Designing a small helical binder for a DUF3081 family protein

How does a small protein grip a surface where oily and charged groups lie side by side? The target, a DUF3081 family protein from Oceanospirillaceae, offers a helix that mixes hydrocarbon with both kinds of charge, next to strands and loops bearing aromatic rings and backbone amides. A binder must cover the nonpolar parts while making up for the water it strips from the polar ones.

The target sequence is: MNAKVYSLLKLFEIITRHGQPTSEGKALQGITVSSDADGYQLEFRSNGVRISIGFHNTYLETGESKQALSQFFKKADRLLKSYEQQRVVG

The starting binder, 89 residues long, is: MPEELLRVLREAMPEDVAEELAEAFYDFIKKIFKDYEDREELVEDAAMYLRIQFAKYWPALQDMPMDDRWDFAQELAETTVDEIEEELN

Co-folded model of the target and the binder:
């Protein structure tokens, strides 16, 4: 599995664990995550961005622009870095 | 009952939770087993499935560091696929 998908799966866990409940899933800092009932596929939604990850190496990345996608991944990196540094507490 | 999977799960969670997860996960992976030609792909998908489930449904693992939970999910996926292969041979 490539490093981008690996990082997104870690982000999914961070948002699911620390985010606020919504009607569609969990949300943290403007990113909403959800999965289907069986766990075959998960999805990230942010302003102008949708990313889906599923079985059999399924990966779909949609953005309104390359700038929207770039901003999403910068935010994702920030969240990953922030929560990895705080993991010692638990 | 998938005894190896259950043995590994007992080390991380209460017995009744471990039994429920072991049966559900084993049955699920056994059901989709025929859809894969590449075993490493099945193990990767099985581990991803567990990581999603651990994030949502199994708070007993919430105190385990994320990297350890990730390695645990990989170990469980490999164990389960191995047990299914032995059962089907």
């Amino acid at each position: 599995m490539n490093a981008k998908v690996y990082s997104l799966l870690k982000l999914f866990e961070i948002i699911t664990r620390h985010g606020q409940p919504t009607s569609e899933g969990k949300a943290l800092q403007g990113i909403t995550v959800s999965s289907d009932a069986d766990g075959y596929q998960l999805e990230f939604r942010s302003n102008g961005v949708r990313i889906s990850i599923g079985f059999h190496n399924t990966y779909l990345e949609t953005g309104e622009s390359k700038q929207a996608l770039s901003q999403f991944f910068k935010k994702a990196d920030r969240l990953l870095k922030s929560y990895e540094q705080q993991r010692v507490v638990g | 009952m998938p005894e190896e999977l259950l043995r590994v799960l007992r080390e991380a969670m209460p017995e009744d939770v471990a039994e429920e997860l072991a049966e559900a996960f084993y049955d699920f992976i056994k059901k989709i087993f025929k859809d894969y030609e590449d075993r490493e792909e099945l193990v990767e998908d099985a581990a991803m499935y567990l990581r999603i489930q651990f994030a949502k449904y199994w708070p007993a693992l919430q105190d385990m560091p994320m990297d350890d939970r990730w390695d645990f999910a990989q170990e469980l996926a490999e164990t389960t696929v191995d047990e299914i292969e032995e059962e089907l041979n």

None of these binders has been made or assayed, so every structure and effect on binding is computed. Each trial makes replacements in the incumbent, the best binder so far, and is judged against it.

1. What happens with Glu41→Ala + Asp67→Thr? The pair is predicted to diminish binding, and the starting design remains the incumbent. Glu41, in binder helix 3, hydrogen-bonds to the target's His56, which alanine's methyl cannot do. Asp67, in helix 5, forms a salt bridge with the target's Lys10, whereas neutral threonine only grazes target Arg87. Either loss could be responsible.

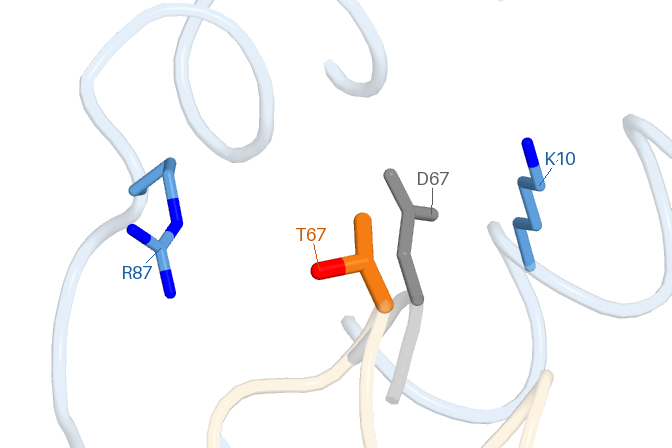
Asp67→Thr with target Lys10 and Arg87; in the close-ups, old side chains are gray, new ones orange and target residues blue. Dashes in these pictures mark polar contacts in a single prediction; the text follows the consensus of the predictions, so the two can differ.

2. How does the binder respond to Asp45→Ser + Asp63→Glu? Predicted binding falls sharply, and neither is kept. Asp45, in helix 3, lies against the target's Phe55 and hydrogen-bonds to the backbone of its His56. The shorter serine does neither, and binder Glu41 also lets go of His56. Asp63, in helix 4, has only a fleeting contact to lose, so suspicion falls on position 45.

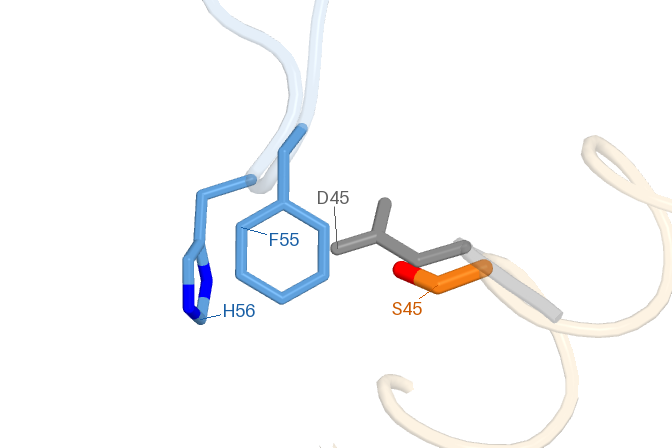
Asp45→Ser with target Phe55 and His56.

3. What of Asp45→Asn + Asp63→Thr? This pair is predicted to diminish binding greatly and is dropped. Asparagine, about the size of aspartate, still rests on the target's Phe55, but the hydrogen bonds from binder positions 45 and 41 to target His56 disappear. Thr63 finds no lasting partner. Shape alone seems insufficient at 45, perhaps because a carboxylate accepts hydrogen bonds better than an amide.

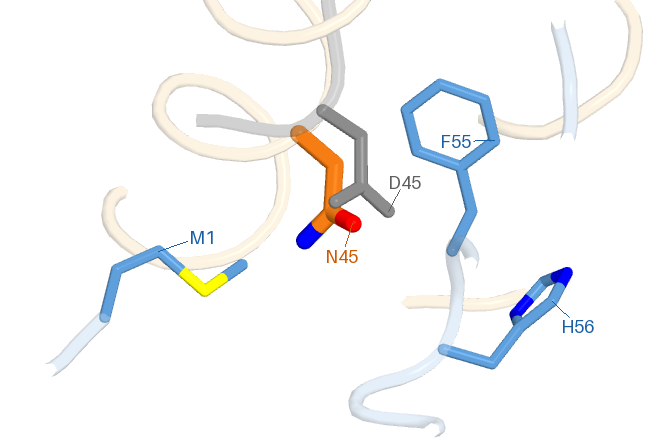
Asp45→Asn with target Met1, Phe55 and His56.

4. Where does Tyr36→Leu + Asp45→Val lead? It leads to a steep predicted loss of binding, and the incumbent stands. The binder's loop residue Tyr36 leans on target His56, while Asp45 bonds to that residue's backbone. Neither new side chain can hydrogen-bond, which may leave this patch unsatisfied. The variant cannot be placed reliably on the target, so its contacts are unknown.

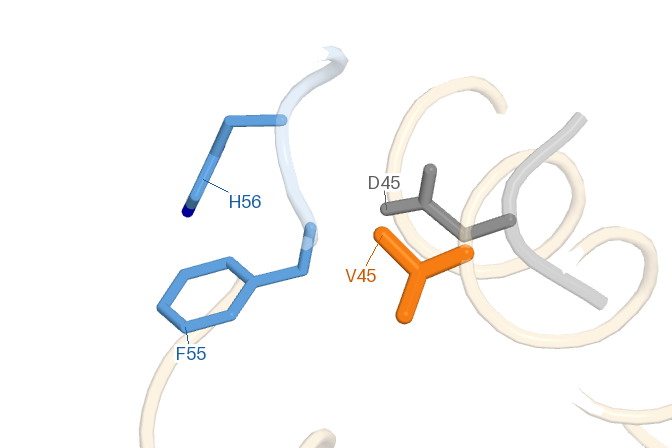
Asp45→Val with target Phe55 and His56.

5. What does Arg69→Gln + Trp70→Leu do in helix 5? It is predicted to diminish binding and is discarded. Arg69 pairs with the target's Glu13, though close to the like-charged target Arg17; glutamine only brushes them. Trp70 covers the target's Tyr6, Leu9 and Lys10, while the smaller leucine reaches just Tyr6. Binder Arg51 picks up a salt bridge to Glu13, apparently without making up the difference.

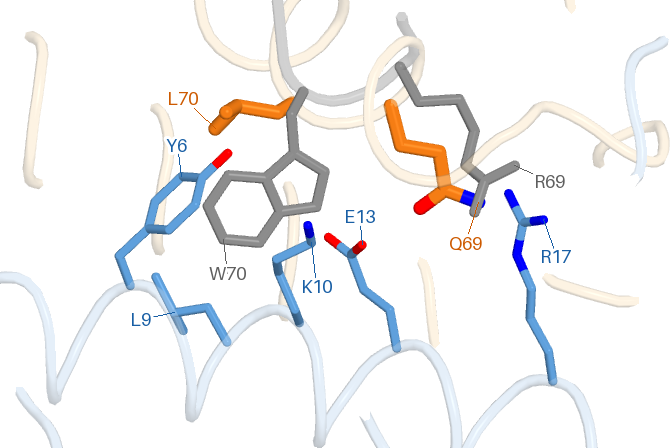
Arg69→Gln + Trp70→Leu with target Tyr6, Leu9, Lys10, Glu13 and Arg17.

6. How does Glu44→Asp + Asp45→Asn fare? A large drop in binding is predicted, so it goes no further. Shortening Glu44, in helix 3, removes only a faint contact with target Asn57. Asn45 again touches the target's Phe55 without bonding to the His56 backbone, and binder Tyr49 slips off Phe55. The recurring losses implicate Asp45, although it is never replaced alone.

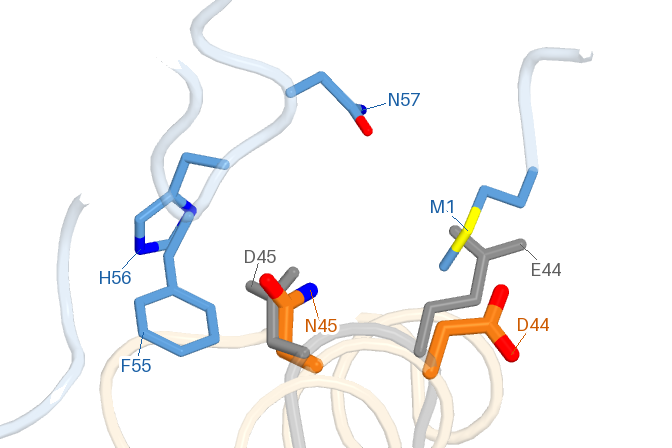
Glu44→Asp + Asp45→Asn with target Met1, Phe55, His56 and Asn57.

7. What follows from Met66→Glu + Trp70→Gln? The pair is predicted to boost binding, and this variant becomes the incumbent. In helix 5, Met66 lies across the target's Lys10, Glu13 and Ile14; glutamate instead forms a salt bridge with Lys10, despite nearby target Glu84. Gln70 trades tryptophan's broad coverage for a light touch on target Tyr6. The binder also resettles: its Lys31 meets target Tyr40, and its Asp35 and Tyr36 hydrogen-bond to target His56 as Glu41 lets go. Charge pairing, the new seating or both may explain the gain.

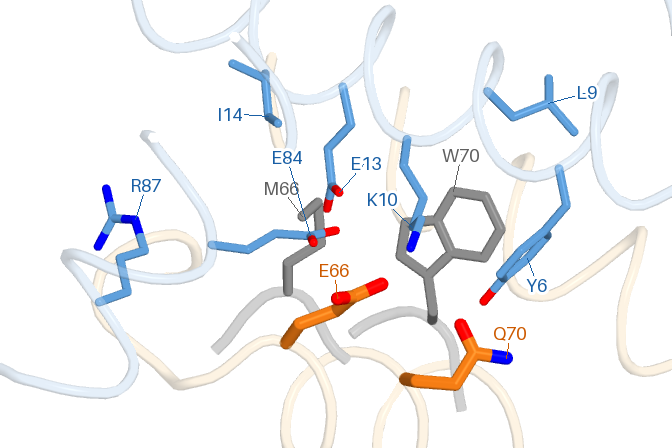
Met66→Glu + Trp70→Gln with target Tyr6, Leu9, Lys10, Glu13, Ile14 and Glu84.

8. Does Asp35→Asn + Tyr49→Phe make a difference? Predicted binding is essentially unchanged, and the incumbent stays. In helix 2, Asn35 loses the backbone hydrogen bond that Asp35 makes to target His56. In helix 3, phenylalanine lacks the hydroxyl that bonds Tyr49 to the backbone of target Asp38, but its ring still meets the target's Tyr40 and Phe55. Those bonds seem dispensable, or are offset by contacts gained elsewhere.

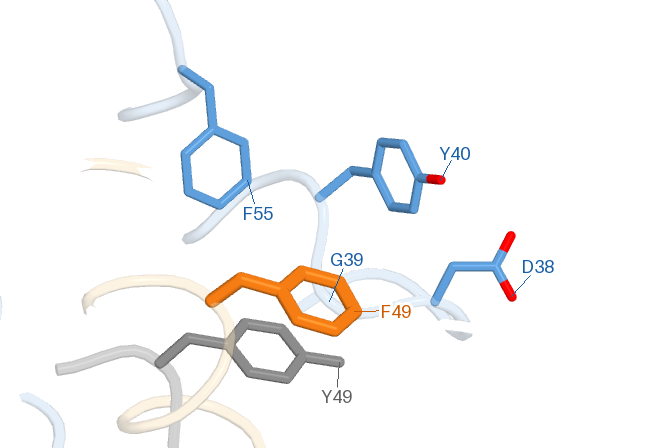
Tyr49→Phe with target Asp38, Gly39, Tyr40 and Phe55.

9. What about Phe28→Tyr + Lys31→Arg + Glu41→Met? Together they are predicted to leave binding about where it is, and none is adopted. In helix 2, Tyr28 sits against the target's Tyr40 and Phe55 just as phenylalanine does, suggesting room for a hydroxyl. Arg31 gives up lysine's contact with Tyr40. Glu41 by now only skims the target, so methionine has little to forfeit.

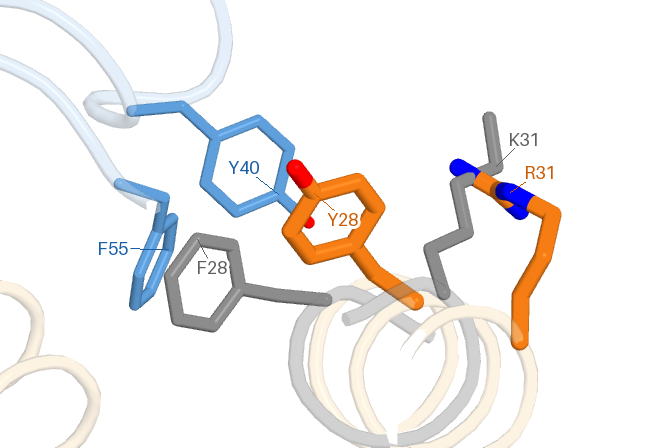
Phe28→Tyr + Lys31→Arg with target Tyr40 and Phe55, the old binder overlaid on the new pose.

10. How does helix 3 take Met48→Asp + Ile52→Leu? The pair is predicted to diminish binding severely and is set aside. Met48 stretches along the target's Tyr6, Leu9, Lys10 and Glu13, while Ile52 meets its Phe12 and Glu13. No trustworthy arrangement emerges for the variant. Burying a short, charged aspartate where methionine fits is the likelier cost, though leucine's different branching may contribute.

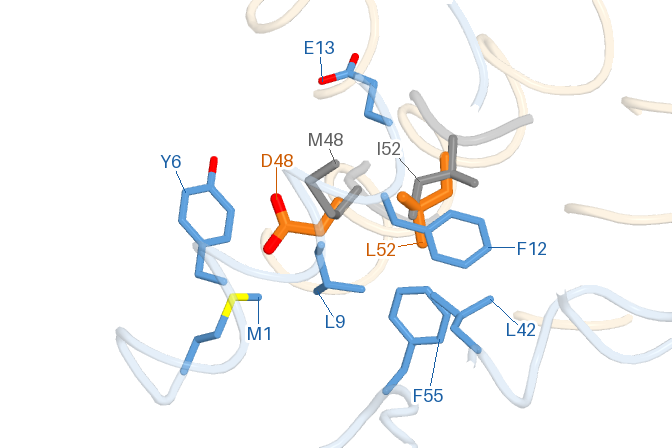
Met48→Asp + Ile52→Leu with target Tyr6, Leu9, Phe12 and Glu13, the variant overlaid on the earlier pose.

11. What comes of Arg51→Ile + Ala55→Ser, also in helix 3? Binding is predicted to weaken greatly, and the incumbent holds. Arg51 hydrogen-bonds to the target's Tyr6 and forms a salt bridge with its Glu13; isoleucine touches Glu13 but can make neither bond. Ala55 nestles against the target's Glu13 and Thr16, whereas the more polar serine keeps only Thr16. The binder moves on the target, plausibly because it has lost a charged anchor.

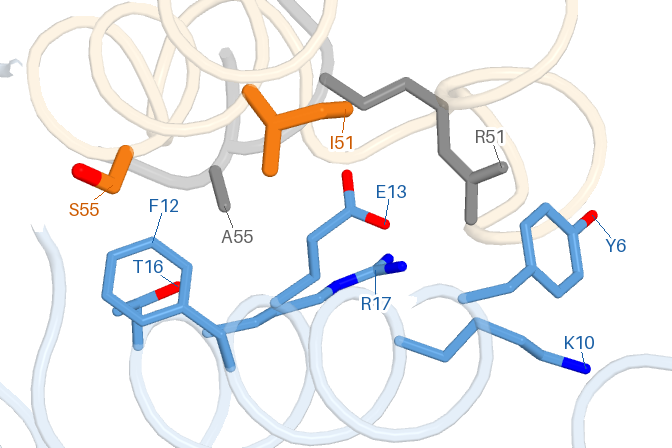
Arg51→Ile + Ala55→Ser with target Tyr6, Glu13 and Thr16.

12. What is the effect of Asp27→Asn + Thr80→Leu? The prediction is a boost in binding, and both pass into a new incumbent. Asp27, in helix 2, only grazes target Tyr40, and neither Asn27 nor either residue at 80, in helix 5, holds a lasting contact. Elsewhere, binder Ile32 regains target Phe55 and binder Glu41 regains target His56, while the hydrogen bonds from binder Asp35 and Tyr36 lapse. The contacts offer no clear explanation.

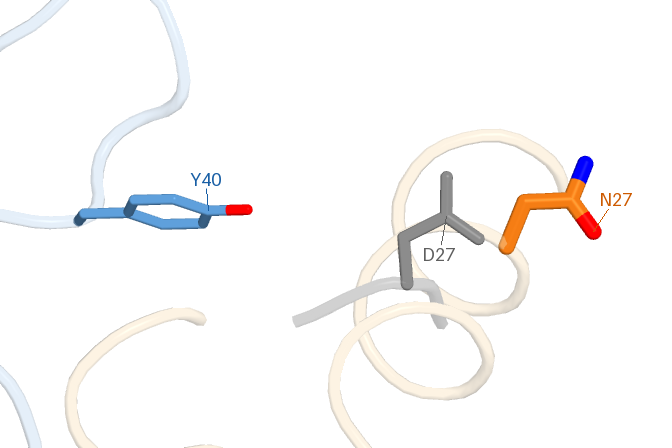
Asp27→Asn with target Tyr40.

13. What does Lys31→Asn + Arg51→Glu bring? It brings a heavy predicted loss of binding and is rejected. Lys31 now merely brushes target Asp38, but Arg51 lies on the target's Leu9 and pairs with its Glu13. The variant has no dependable placement. Reversing the charge at 51 would set two carboxylates together, a likely source of repulsion.

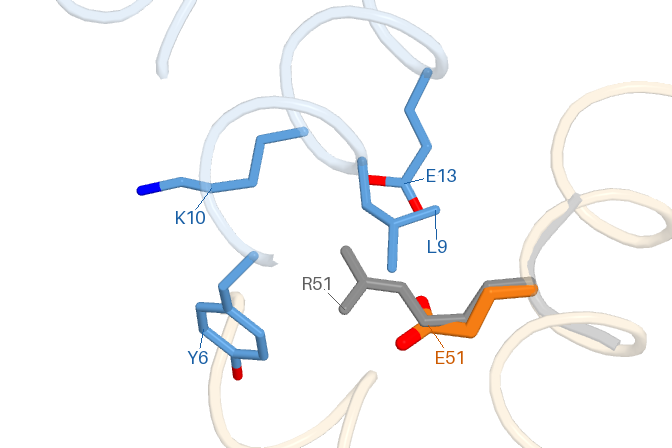
Arg51→Glu with target Tyr6, Leu9, Lys10 and Glu13, the variant overlaid on the earlier pose.

14. And Arg51→Met + Asp63→Arg? These are predicted to diminish binding drastically, so neither survives, and the variant's position on the target is uncertain. Methionine offers a long side chain but no charge to match the target's Glu13. Asp63 by now forms a salt bridge with target Arg17, which an arginine would be expected to repel. Both replacements remove a charge pair, so the cost cannot be apportioned.

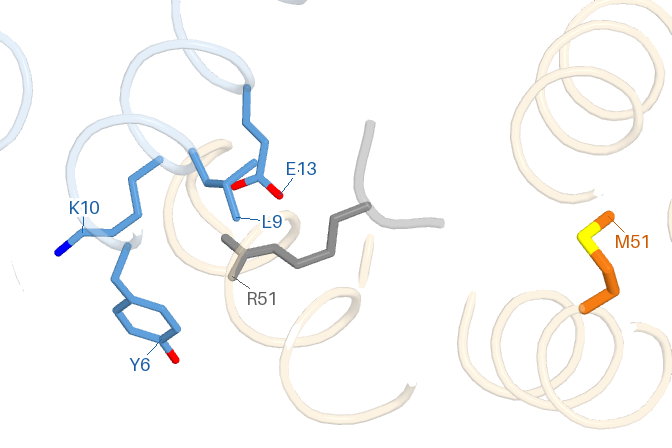
Arg51→Met with target Tyr6, Leu9, Lys10 and Glu13, the variant overlaid on the earlier pose.

15. How does helix 4 respond to Pro59→Asp + Gln62→Asp? Predicted binding drops a long way, and the incumbent is retained. Pro59 rests against the target's Arg17, which Asp59 scarcely reaches. Gln62 hydrogen-bonds to the backbone of target Glu13, a bond that aspartate's side chain cannot donate. Asp62 does pair with Arg17 and bond through its backbone to target Arg87, but binder Asp63 loses its own bridge to Arg17. The added acids seem to relocate a salt bridge at the expense of fit.

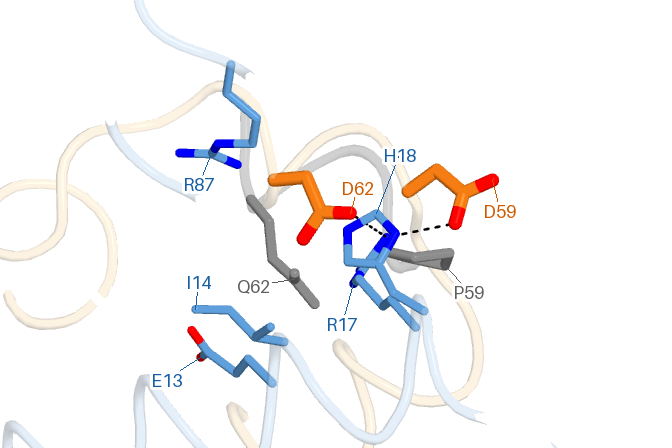
Pro59→Asp + Gln62→Asp with target Glu13, Arg17 and Arg87.

16. What happens with Gln62→Gly + Glu66→Arg? The pair is predicted to diminish binding steeply and is not carried forward. Glycine has no side chain to bond to the backbone of target Glu13, and it tends to loosen helices. Glu66 lies against the target's Tyr6 and Lys10; arginine gains a salt bridge with target Glu84 but brings positive charge beside Lys10. Either change could account for the loss.

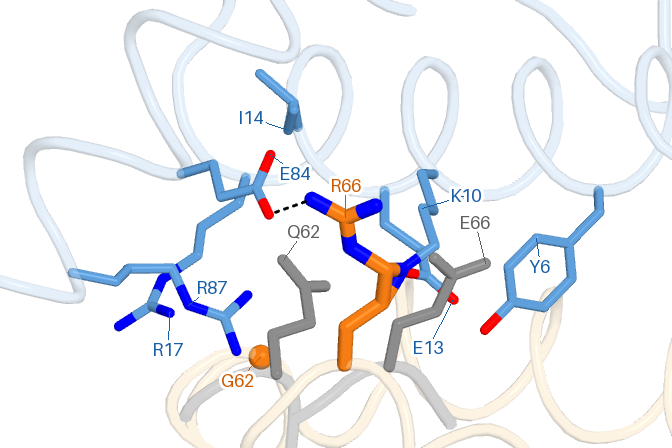
Gln62→Gly + Glu66→Arg with target Tyr6, Lys10, Glu13, Arg17 and Glu84.

17. Where does Pro59→Asp + Arg69→Asp leave the design? Predicted binding is much weaker, and the incumbent remains. Asp59 abandons proline's contact with target Arg17, and Asp69 loses arginine's salt bridge with target Glu13. Binder Gln62, though unchanged, comes away from both target residues, which suggests that these contacts support one another.

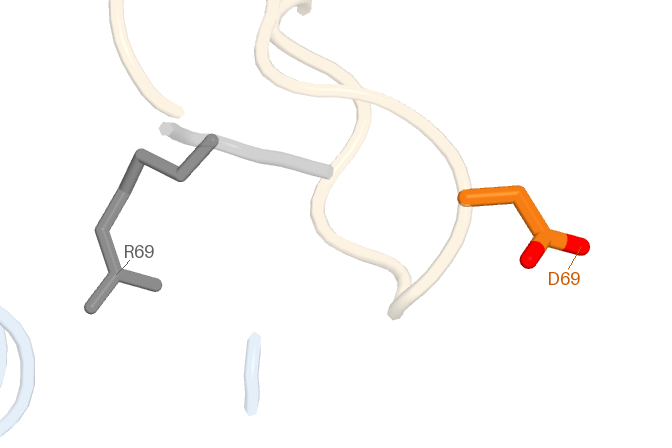
Arg69→Asp, the old binder overlaid on the new pose, with no target residue near enough to draw.

18. What of Ala60→Glu + Glu66→Asp? No appreciable change in binding is predicted, so neither is taken up. In helix 4, Glu60 only skims the target's Arg17, as alanine does. Asp66 stays against the target's Tyr6 and Lys10 and adds a hydrogen bond to Tyr6, but sits near the like-charged target Glu13. Either acid appears acceptable at 66.

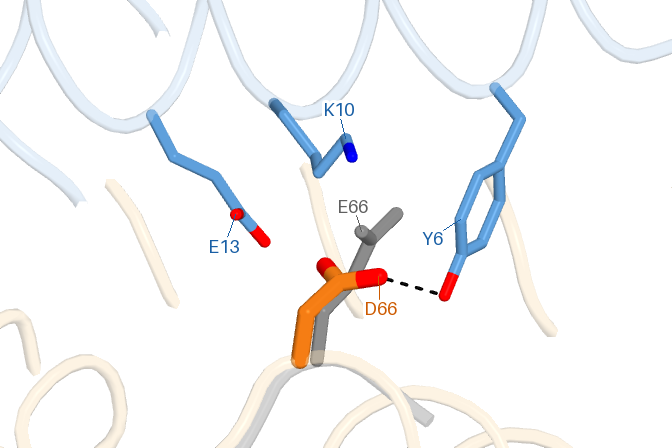
Glu66→Asp with target Tyr6, Lys10 and Glu13.

19. How does Ile32→Arg + Glu37→Asp + Lys56→Arg fare? The trio is predicted to boost binding and gives a new incumbent. In helix 2, Arg32 keeps isoleucine's contact with target Tyr40 but leaves target Phe55. Loop position 37 stays clear of the target. In helix 3, Arg56 hydrogen-bonds to the backbone of target Ala37, where lysine bonds to target Ser35. Binder Tyr49 bonds to the backbone of target Asp38 and binder Lys31 returns to Tyr40, while binder Glu41 releases target His56. A closer hold on the target's Ala37 to Tyr40 loop may explain the gain, but no single replacement can be credited.

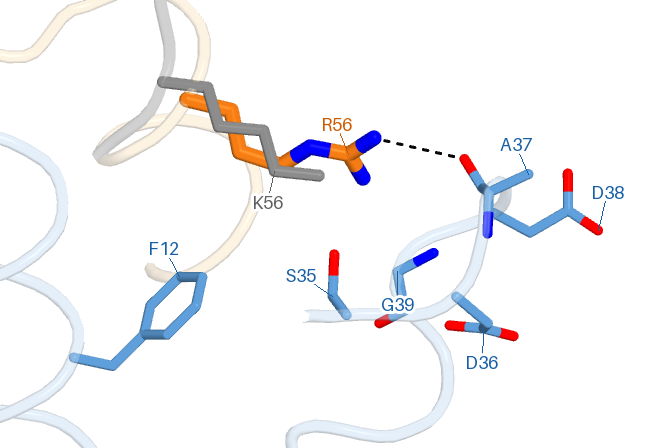
Lys56→Arg with target Ser35, Ala37 and Asp38.

This incumbent is the best design overall, with a confidently modelled interface and predicted binding far stronger than at the start. It carries Asp27→Asn + Ile32→Arg + Glu37→Asp + Lys56→Arg + Met66→Glu + Trp70→Gln + Thr80→Leu.

Its sequence is: MPEELLRVLREAMPEDVAEELAEAFYNFIKKRFKDYDDREELVEDAAMYLRIQFARYWPALQDMPEDDRQDFAQELAETLVDEIEEELN

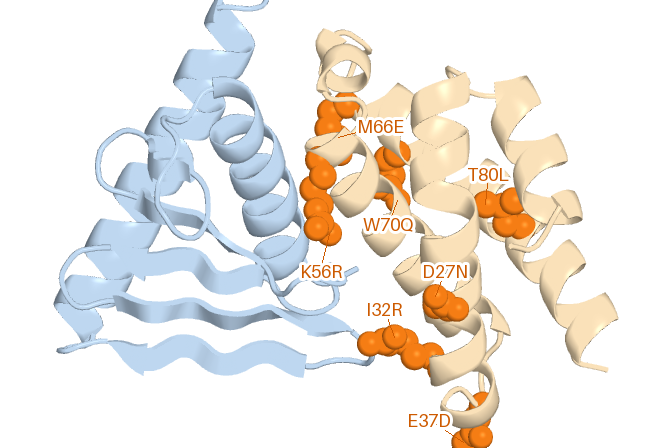
The final complex, with the target pale blue, the binder pale orange and side chains that differ from the start as orange spheres.

So what does this target want? Bearing in mind that no replacement is tried alone, the predictions favor a nonpolar center, with the binder's Met48, Ile52 and Ala55 covering the target's Val5, Phe12, Leu42 and Phe55. Beside it, they favor aromatic rings at binder positions 28 and 49 against the target's Tyr40 and Phe55, with or without a hydroxyl. They also favor hydrogen bonds to the target's backbone: from Asp45 to His56, from Gln62 to Glu13 and, more tentatively, from Arg56 to Ala37.

Along the target's helix, they favor matched charges: binder Arg51 and Arg69 for Glu13, binder Asp63 with Pro59 alongside for Arg17, and an acid at 66 near Lys10, where it can accompany glutamine in place of tryptophan at 70. They disfavor giving up Asp45 or Arg51, putting a charge into the nonpolar center, setting like charges face to face, and adding acids around the target's Arg17 at the cost of Pro59 and Gln62.